The target was OBP7, an odorant-binding protein of the hoverfly Eupeodes corollae: MKFFIILVTLVALTAAKYELKSREEWFNIQDYCDERFKVSPEFREKHKDDKYVPKEIFRTILCYLRGLELWNDSEGFSIDKLMVGLESVKDNIKNYNAVILRQSLAQCTSDKNTEGIAPFDWAYRCFKCFTDNRYIMEAFKVATFYKEDKKDADE

The starting design was a 71-residue minibinder: NKEELRKKRIELWEEIKKLLRKTDSAIPLALFLLLFFMDYLIFKDDDDDEELIEILEERVKKLEDEIKKNQ

In silico complex, binder last:
């Protein structure tokens, strides 16, 4: 019972205030995942025209998602944690709308038909759905580059 | 030449990843999310190569300037 009460409390606090990984933590995750799931330049070139990320590359992406705690094999994607990350850079996202973005993410991640599907294949299904959603993909592409060219719009 | 632009975009992206490790400044989490999608997206063919290259070149320049200021 003590662990359940503590866990429920921590989940409630985390849901209200998910903290993003530090730069050092992120770079350690990146280095670990890149070394573990190397993808050759030749393979990337062969698949440059693919509509969806090849599963061989998605192994690396899922490794990042697990390290960042954005994906959990039991619970799936955390929309709340994804939104904390996106909210922190909302000024850089073109036409940012938290309600629409959350709804779009939920459309891709709320499919409850997960019986008999391996966690990797479940995450991959969600990611393909993200790829098909232009609003999600533009948010992930980081409108930062676009908006920084326009930072003097008040002149 | 589309293939030259694609190669340049890949080179610029690798430089940005390298320079990000050298800077101490607060970088928006957008760069964090970008790193995890853009490594895939940089290799894809894209019709916006020239615009993206200008953006990436501007980022490299800003990161280099930040590193200079902190030395």
């Amino acid at each position: 019972m003590k662990f359940f009460i503590i866990l429920v409390t921590l989940v409630a606090l985390t849901a209200a205030k998910y903290e993003l990984k530090s730069r050092e933590e992120w770079f350690n995750i990146q280095d670990y995942c890149d070394e573990r799931f190397k993808v050759s330049p030749e393979f990337r070139e062969k698949h440059k025209d693919d509509k969806y990320v090849p599963k061989e590359i998605f192994r690396t992406i899922l490794c990042y998602l697990r390290g960042l705690e954005l994906w959990n094999d039991s619970e799936g994607f955390s929309i709340d944690k994804l939104m904390v990350g996106l909210e922190s850079v909302k000024d850089n996202i073109k036409n940012y709308n938290a309600v629409i973005l959350r709804q779009s993410l939920a459309q891709c991640t709320s499919d409850k038909n997960t019986e008999g599907i391996a966690p990797f294949d479940w995450a991959y299904r969600c990611f393909k759905c993200f790829t098909d959603n232009r609003y999600i993909m533009e948010a992930f592409k980081v409108a930062t580059f676009y908006k920084e060219d326009k930072k003097d719009a008040d002149e | 030449n589309k293939e030259e632009l694609r190669k340049k975009r890949i080179e610029l992206w690798e430089e940005i990843k390298k320079l990000l490790r050298k800077t101490d400044s607060a970088i928006p989490l957008a760069l964090f999310l970008l790193l995890f999608f853009m490594d895939y997206l940089i290799f894809k063919d894209d019709d916006d190569d020239e615009e993206l290259i200008e953006i990436l070149e501007e980022r490299v320049k800003k990161l280099e300037d930040e590193i200079k200021k902190n030395q």

The site was largely helical. The binder's second helix lay against a hydrophobic surface that included target W26, I61, Y64, L65, L68, F127 and F140. Its first helix reached target R23, F27 and D31, its third helix lay near target T144 to E148, and an acidic loop faced target K48 to K51. Nothing was measured, since both the structures and the effects on binding came from a prediction model's assessment of the interface.

The first mutant combined L34Y and R59A. Binder L34 only grazed target F145, while R59 hydrogen-bonded to the backbone of target T144, packed on F145 and formed a salt bridge with E148. Computed binding went down, and the starting design remained the working design. The model could not place the mutant with confidence. Alanine cannot make the arginine's polar contacts, but the bulkier tyrosine may also have contributed.

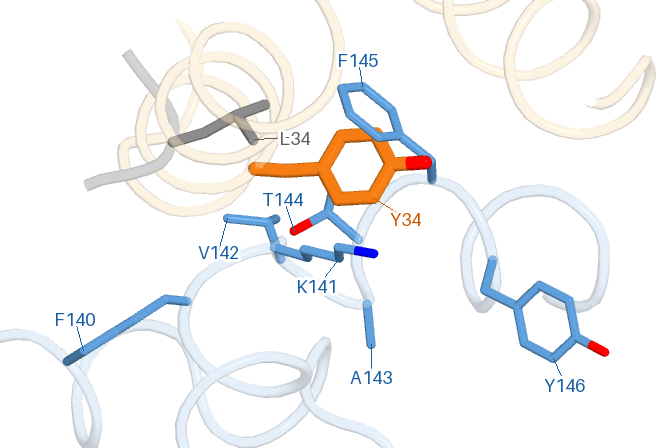
L34Y laid onto the earlier pose near target F140, T144 and F145, with the old side chain in gray, the new one in orange and target residues in blue. Each close-up shows one of several predicted models, with close polar atoms joined by dashes; some don't hold up in repeat predictions, and the text doesn't count them.

R21Y, F37L and Y40V were tested together. Binder R21 lay on target F27, hydrogen-bonded to Q30 and paired with D31. In the second helix, F37 touched target F127 and F140, and Y40 touched target V53. The predicted effect was negative, and no reliable complex emerged. The mutant gave up a charge and shrank two aromatic side chains, and these losses could not be separated.

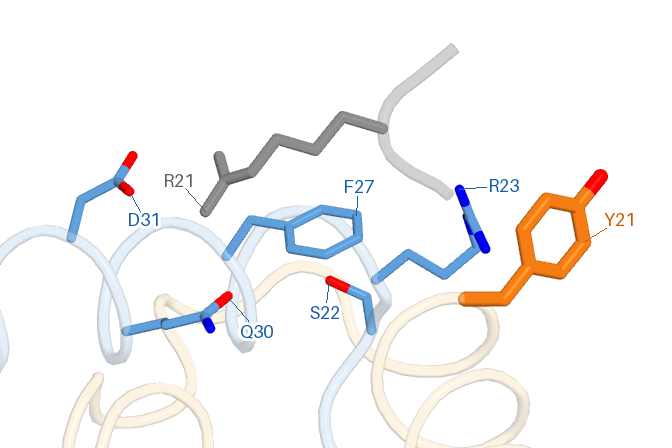
R21Y laid onto the earlier pose, with target F27, Q30 and D31.

The next mutant carried R6Y and F36P. Binder R6, in the first helix, formed a salt bridge with target E45 but also lay against the like-charged K48. F36 packed on target I61, Y64, L65 and L70. This mutant was superior by the score and became the working design. Y6 packed on target E45 and K48, trading the salt bridge for relief from charge repulsion. P36 sat against target Y64, L65 and L68, and binder L33 shifted from target L86 to L20 and V84. Proline usually strains a helix, but here its compact ring may have allowed a better seating. Either edit could have supplied the gain.

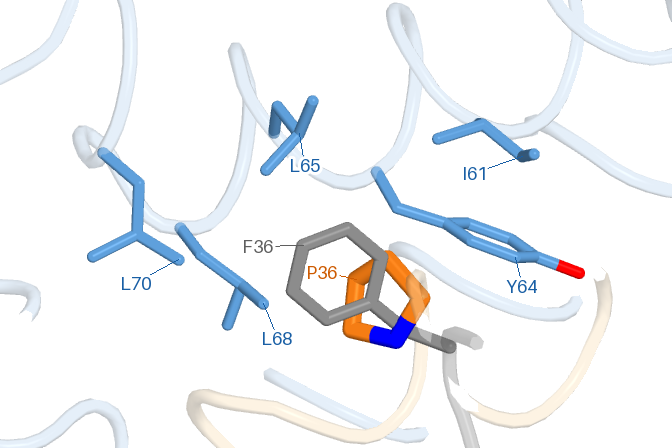
F36P among target I61, Y64, L65, L68 and L70.

K44E reversed a charge in the loop after the second helix, where binder K44 hydrogen-bonded to the backbone of target D50. Computed binding fell sharply, and the binder's position became uncertain. Glutamate cannot donate a hydrogen bond as lysine does, and it probably added repulsion between an already acidic binder loop and target D49 and D50.

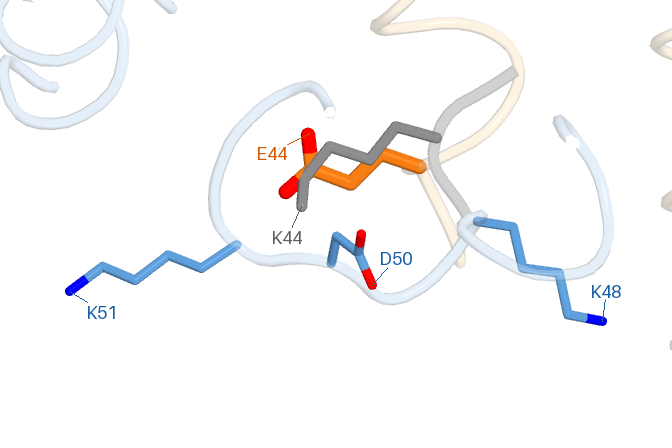
K44E beside target K48, D50 and K51.

P36I replaced the proline that rested on target Y64, L65 and L68. The edit was expected to hurt, and the proline was retained. I36 kept target L65 and L68 and reached L70, but lost Y64. Binder L33 also left target L20 and V84 and returned to L86. The larger, branched side chain seemed to undo part of the seating seen with proline.

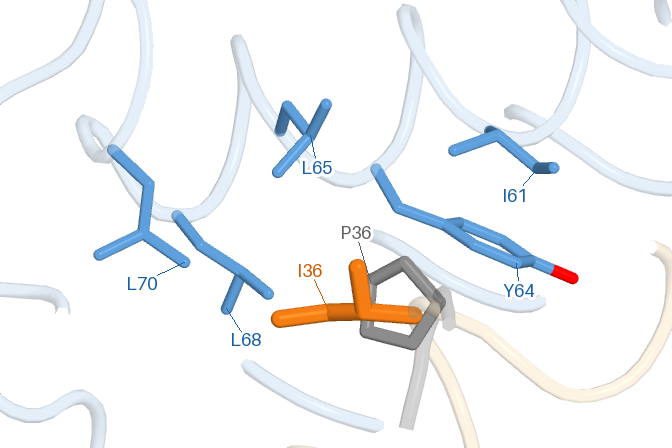
P36I with target Y64, L65, L68 and L70.

Another mutant brought together L29F, L41K and L52M. Binder L29 and L41, both in the second helix, touched target L20 and target M137 and K141, respectively. L52, in the third helix, touched target F145. The predicted effect was strongly negative, with no dependable binding geometry. A lysine between target M137 and the positive K141 was a plausible liability, although the other edits were not excluded.

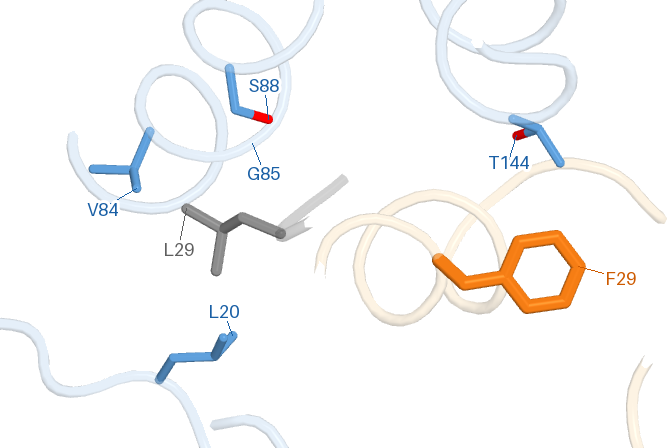
L29F laid onto the earlier pose, near target L20, V84, G85 and S88.

F32I changed a second-helix residue that packed on target R23, W26 and F27. Computed binding went up, and the edit was carried forward. I32 itself touched only target W26, but binder L20 gained contact with W26, and binder I27 with both W26 and F27. The hydrogen bond from binder R21 to target Q30 was lost. Removing the ring apparently let neighboring side chains close around the target's aromatic pair.

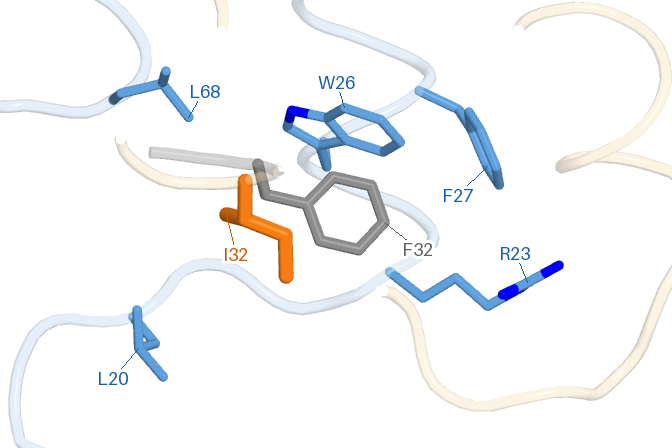
F32I beside target R23, W26 and F27.

R21Q was paired with E58N. Binder R21 packed on target F27 and formed a salt bridge with D31, whereas E58, in the third helix, made only marginal contact with target K147. The mutant was far inferior by the score and could not be confidently positioned. Loss of the salt bridge was the more obvious suspect, though both edits removed a charge.

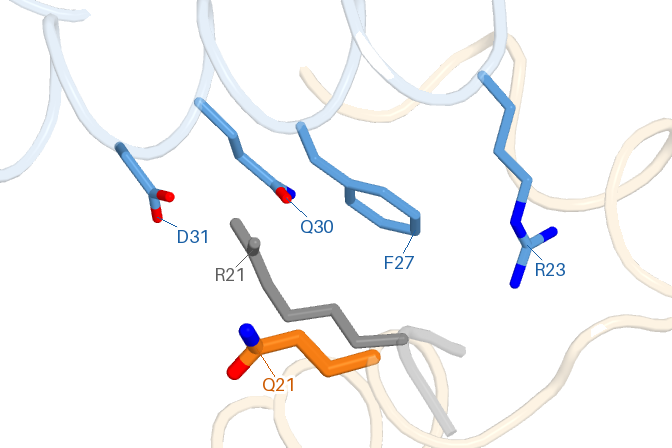
R21Q laid onto the earlier pose, with target R23, F27, Q30 and D31.

L34V shortened a binder residue that by now packed on target G85, L86 and F140. Computed binding decreased, so the leucine stayed. V34 touched target A143 and T144 instead, while binder A30 lost a backbone hydrogen bond to target S88 and binder L31 lost contact with target W26. Valine was probably too short to span the space between target G85 and F140.

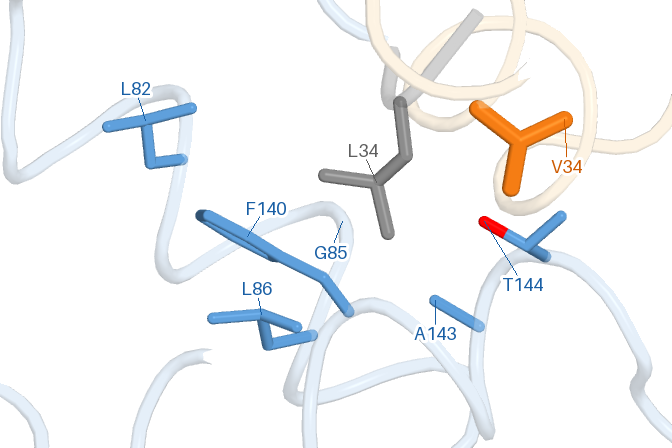
L34V among target G85, L86, F140, A143 and T144.

R59P was made in the third helix, where the arginine hydrogen-bonded to the backbone of target T144 and Y146. It was expected to hurt badly, and the model settled on no trustworthy arrangement. Proline could make neither bond and may also have distorted the helix. The earlier mutant containing R59A had likewise lacked this side chain's hydrogen-bond donors.

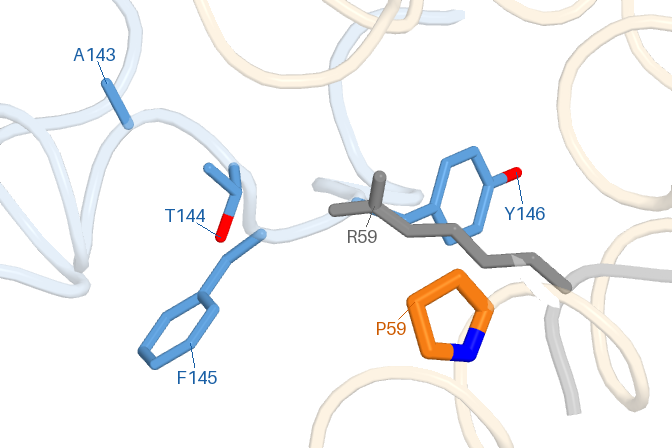
R59P near target T144, F145 and Y146.

L41F enlarged a second-helix residue lying on target F140 and K141. The predicted effect was positive, and F41 entered the working design. The ring kept both contacts and extended to target M137 and T144. It likely filled space that leucine had left open, between hydrophobic side chains and the aliphatic stem of target K141.

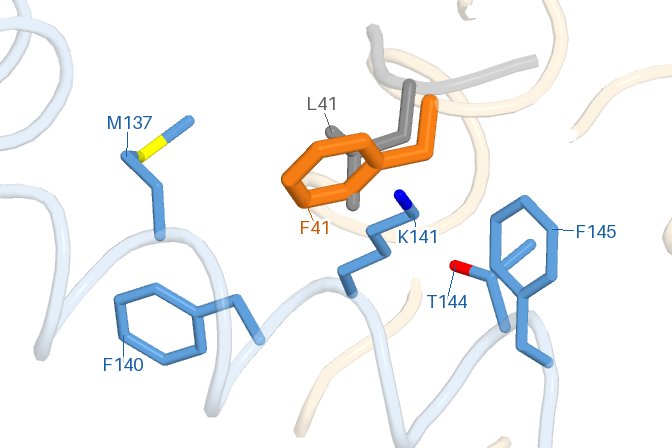
L41F with target M137, F140, K141 and T144.

D24W, L33A and L35K formed the next mutant. Binder D24, in the loop before the second helix, just brushed target R23. L33 packed on target L20, V84 and G85, and L35 on target W26, Q30 and Y64. Computed binding dropped steeply, and no convincing pose remained. Truncating one interface leucine and charging another could each have disrupted the hydrophobic packing, and the tryptophan's role was unknown.

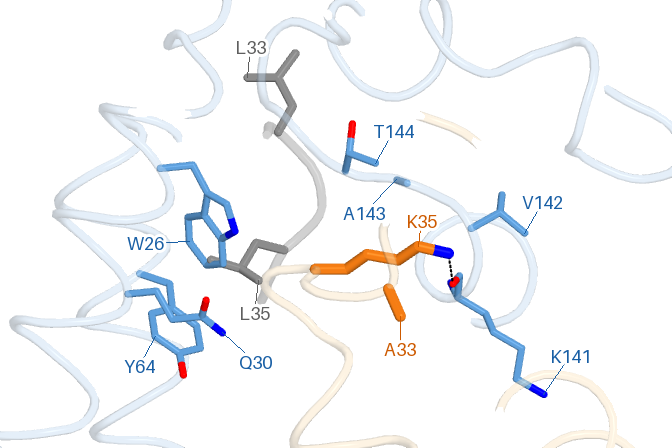
L35K and L33A, with target W26, Q30, Y64 and K141 to T144.

L20Y, A30S and F37L were then combined. Binder L20 packed on target W26 and F27 and made a backbone hydrogen bond to R23. A30 made one to target S88 and touched V89. F37 lay among target L65, L82, F127, F130 and F140. By the score, this mutant was much inferior. Y20 kept its hydrogen bond but lost the aromatic contacts, S30 bonded to the backbone of target A143 instead, and L37 retained only target F127. The loss of packing in several places probably outweighed the new polar contact.

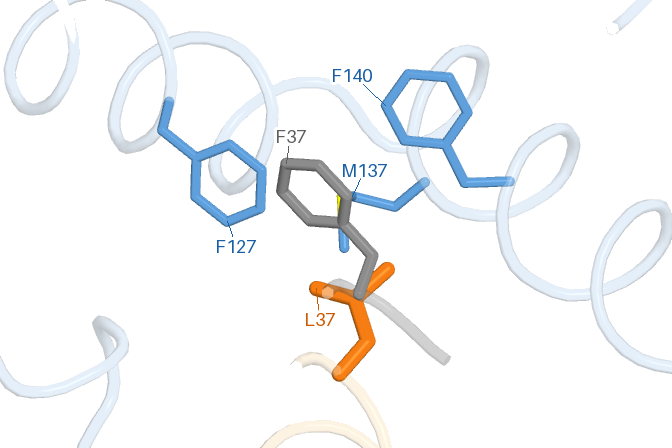
F37L, with the old binder laid onto the new pose, near target F127, M137 and F140.

F37L was also tested with A30V and D46E. Binder A30 and F37 had the contacts just described, and loop residue D46 formed a salt bridge with target K141. The predicted effect was large and negative. E46 preserved the salt bridge, and V30 touched target V89, A143 and Y146 but lost the bond to S88. L37 kept target F127 and F140 while losing L65, L82 and F130. Every mutant containing F37L had scored lower, suggesting that leucine underfilled this pocket, but the edit was never tested alone.

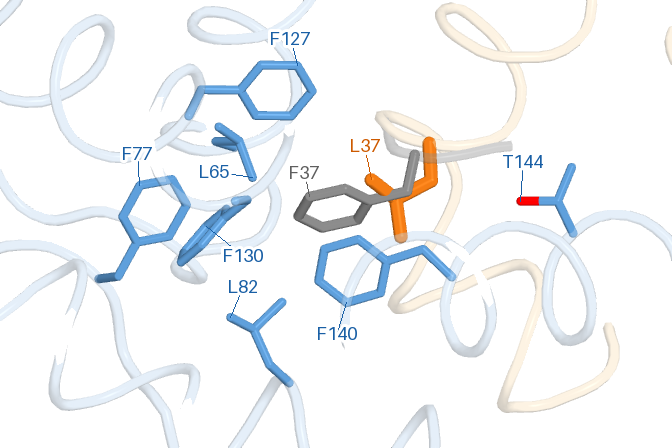
F37L among target L65, L82, F127, F130 and F140.

P36F restored the starting residue at a position where proline now touched target Y64, L65, L68 and L70. Computed binding went down markedly. The pose shifted, leaving F36 on target I61 and L65, and binder L34 and F37 lost target G85 and L82, respectively. Together with P36I, this suggested that larger side chains here kept the helix from its preferred seating.

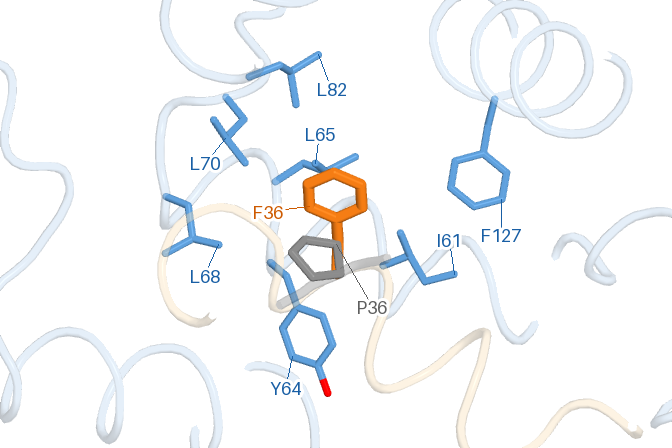
P36F with target I61, Y64, L65, L68 and L70.

R21K and I42Q were introduced together. Binder R21 still engaged target F27 and D31, and I42, near the end of the second helix, packed on target T144. The pair was expected to hurt considerably, and the placement of the binder was unresolved. Lysine kept the charge but lacked arginine's flat guanidinium group, while glutamine made a nonpolar contact polar. Either change could have been responsible.

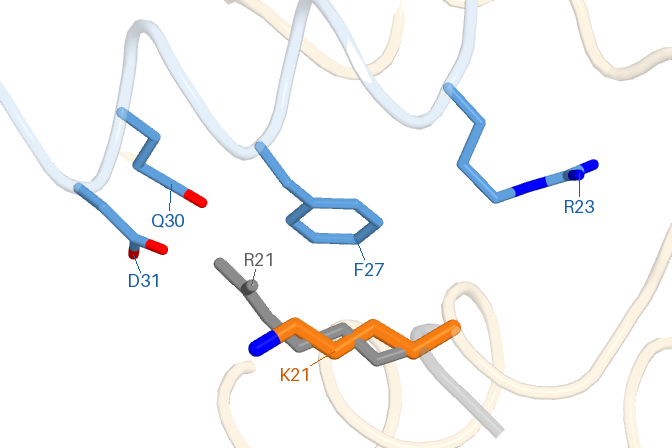
R21K beside target F27, Q30 and D31.

D39N neutralized a second-helix aspartate that packed on target Y64. Computed binding was essentially unchanged, and the working design kept D39. N39 maintained the packing and added a hydrogen bond to target Y64, and a few hydrophobic contacts appeared elsewhere. These gains brought no net benefit, for reasons the contacts did not reveal.

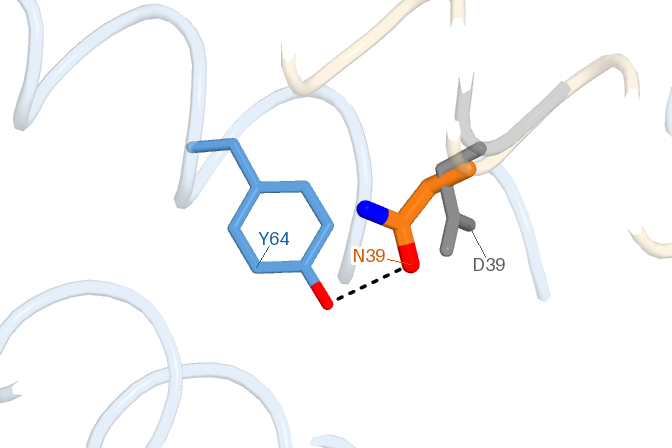
D39N next to target Y64.

A further mutant paired K2Q with Y40V. Binder K2, near the N terminus, scarcely reached target K48, whereas Y40 packed on target V53, F127 and M137. The predicted effect was heavily negative, and the model found no well-defined complex. Loss of the tyrosine ring was the likelier cause, given its broader contacts and the earlier decline with Y40V, although neither mutant isolated it.

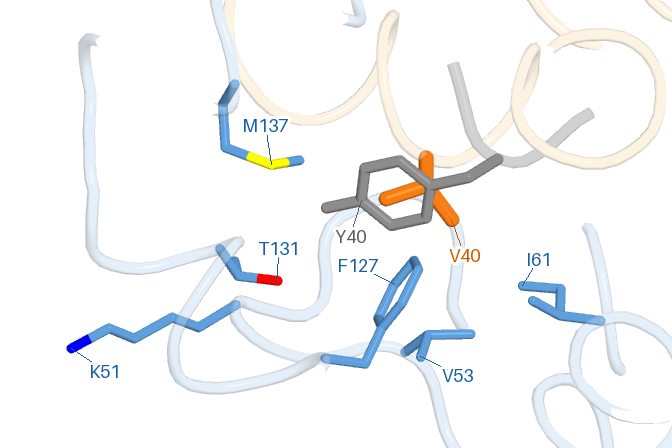
Y40V laid onto the earlier pose, among target V53, I61, F127 and M137.

A30P, L31I and L34M altered the early part of the second helix. Binder A30 bonded through its backbone to target S88 and touched V89, L31 touched target W26, and L34 touched target G85, L86 and F140. Computed binding rose, and all three edits were kept. P30 lost the hydrogen bond but held target V89, I31 held target W26, and both reached target Y146. M34 lost target L86 but kept G85 and F140 and added A143 and T144, combining contacts that leucine and valine had made separately. Binder E51 also gained a salt bridge with target K147. Methionine's reach and proline's tolerance of a helix's first turn may both have helped, but no edit could be credited individually.

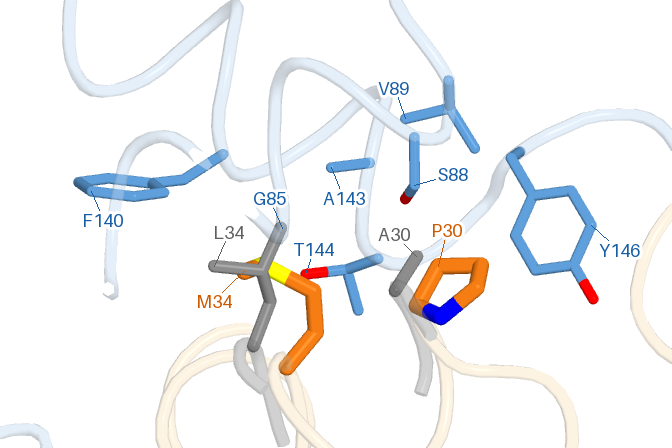
L34M and A30P with target G85, V89, F140, A143, T144 and Y146.

This mutant was the best design overall. It carried R6Y, A30P, L31I, F32I, L34M, F36P and L41F, had a confidently predicted interface, and was far superior to the starting design by the score.

Its sequence was: NKEELYKKRIELWEEIKKLLRKTDSAIPLPIILMLPFMDYFIFKDDDDDEELIEILEERVKKLEDEIKKNQ

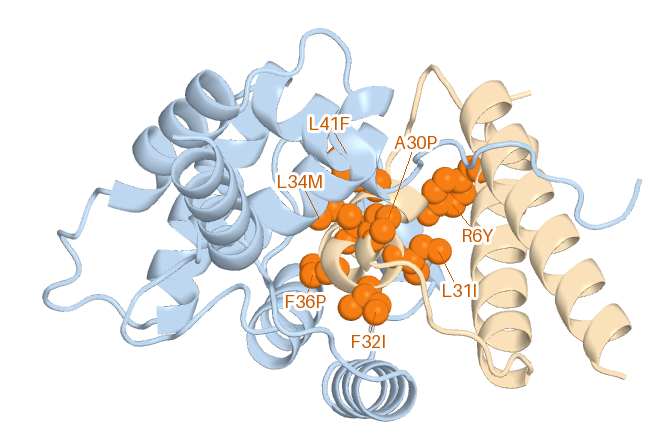
The final complex, with the target in pale blue, the binder in pale orange and side chains that differ from the start as orange spheres.

The predictions favored a hydrophobic second helix with side chains sized to each part of the target. Single edits supported isoleucine over phenylalanine at binder position 32, against target W26, and a compact proline at 36, against target Y64, L65 and L68. They also supported phenylalanine at 41, against target M137 to T144, and a side chain longer than valine at 34, between target G85 and F140. Combined edits gave weaker support for aromatic rings at binder 37 and 40, near target F127, and for leucines at 33 and 35. Y6, P30, I31 and M34 were favored only as parts of such combinations.

Around this core, the predictions favored binder K44 and R59 as hydrogen-bond donors to the target backbone and, less certainly, binder R21 against target F27 and D31. Binder position 39 tolerated either aspartate or asparagine. The changes to avoid were bulk at 32 or 36, an acidic residue at 44, proline at 59 and, probably, charged or shortened side chains in place of the central leucines and the rings at 37 and 40.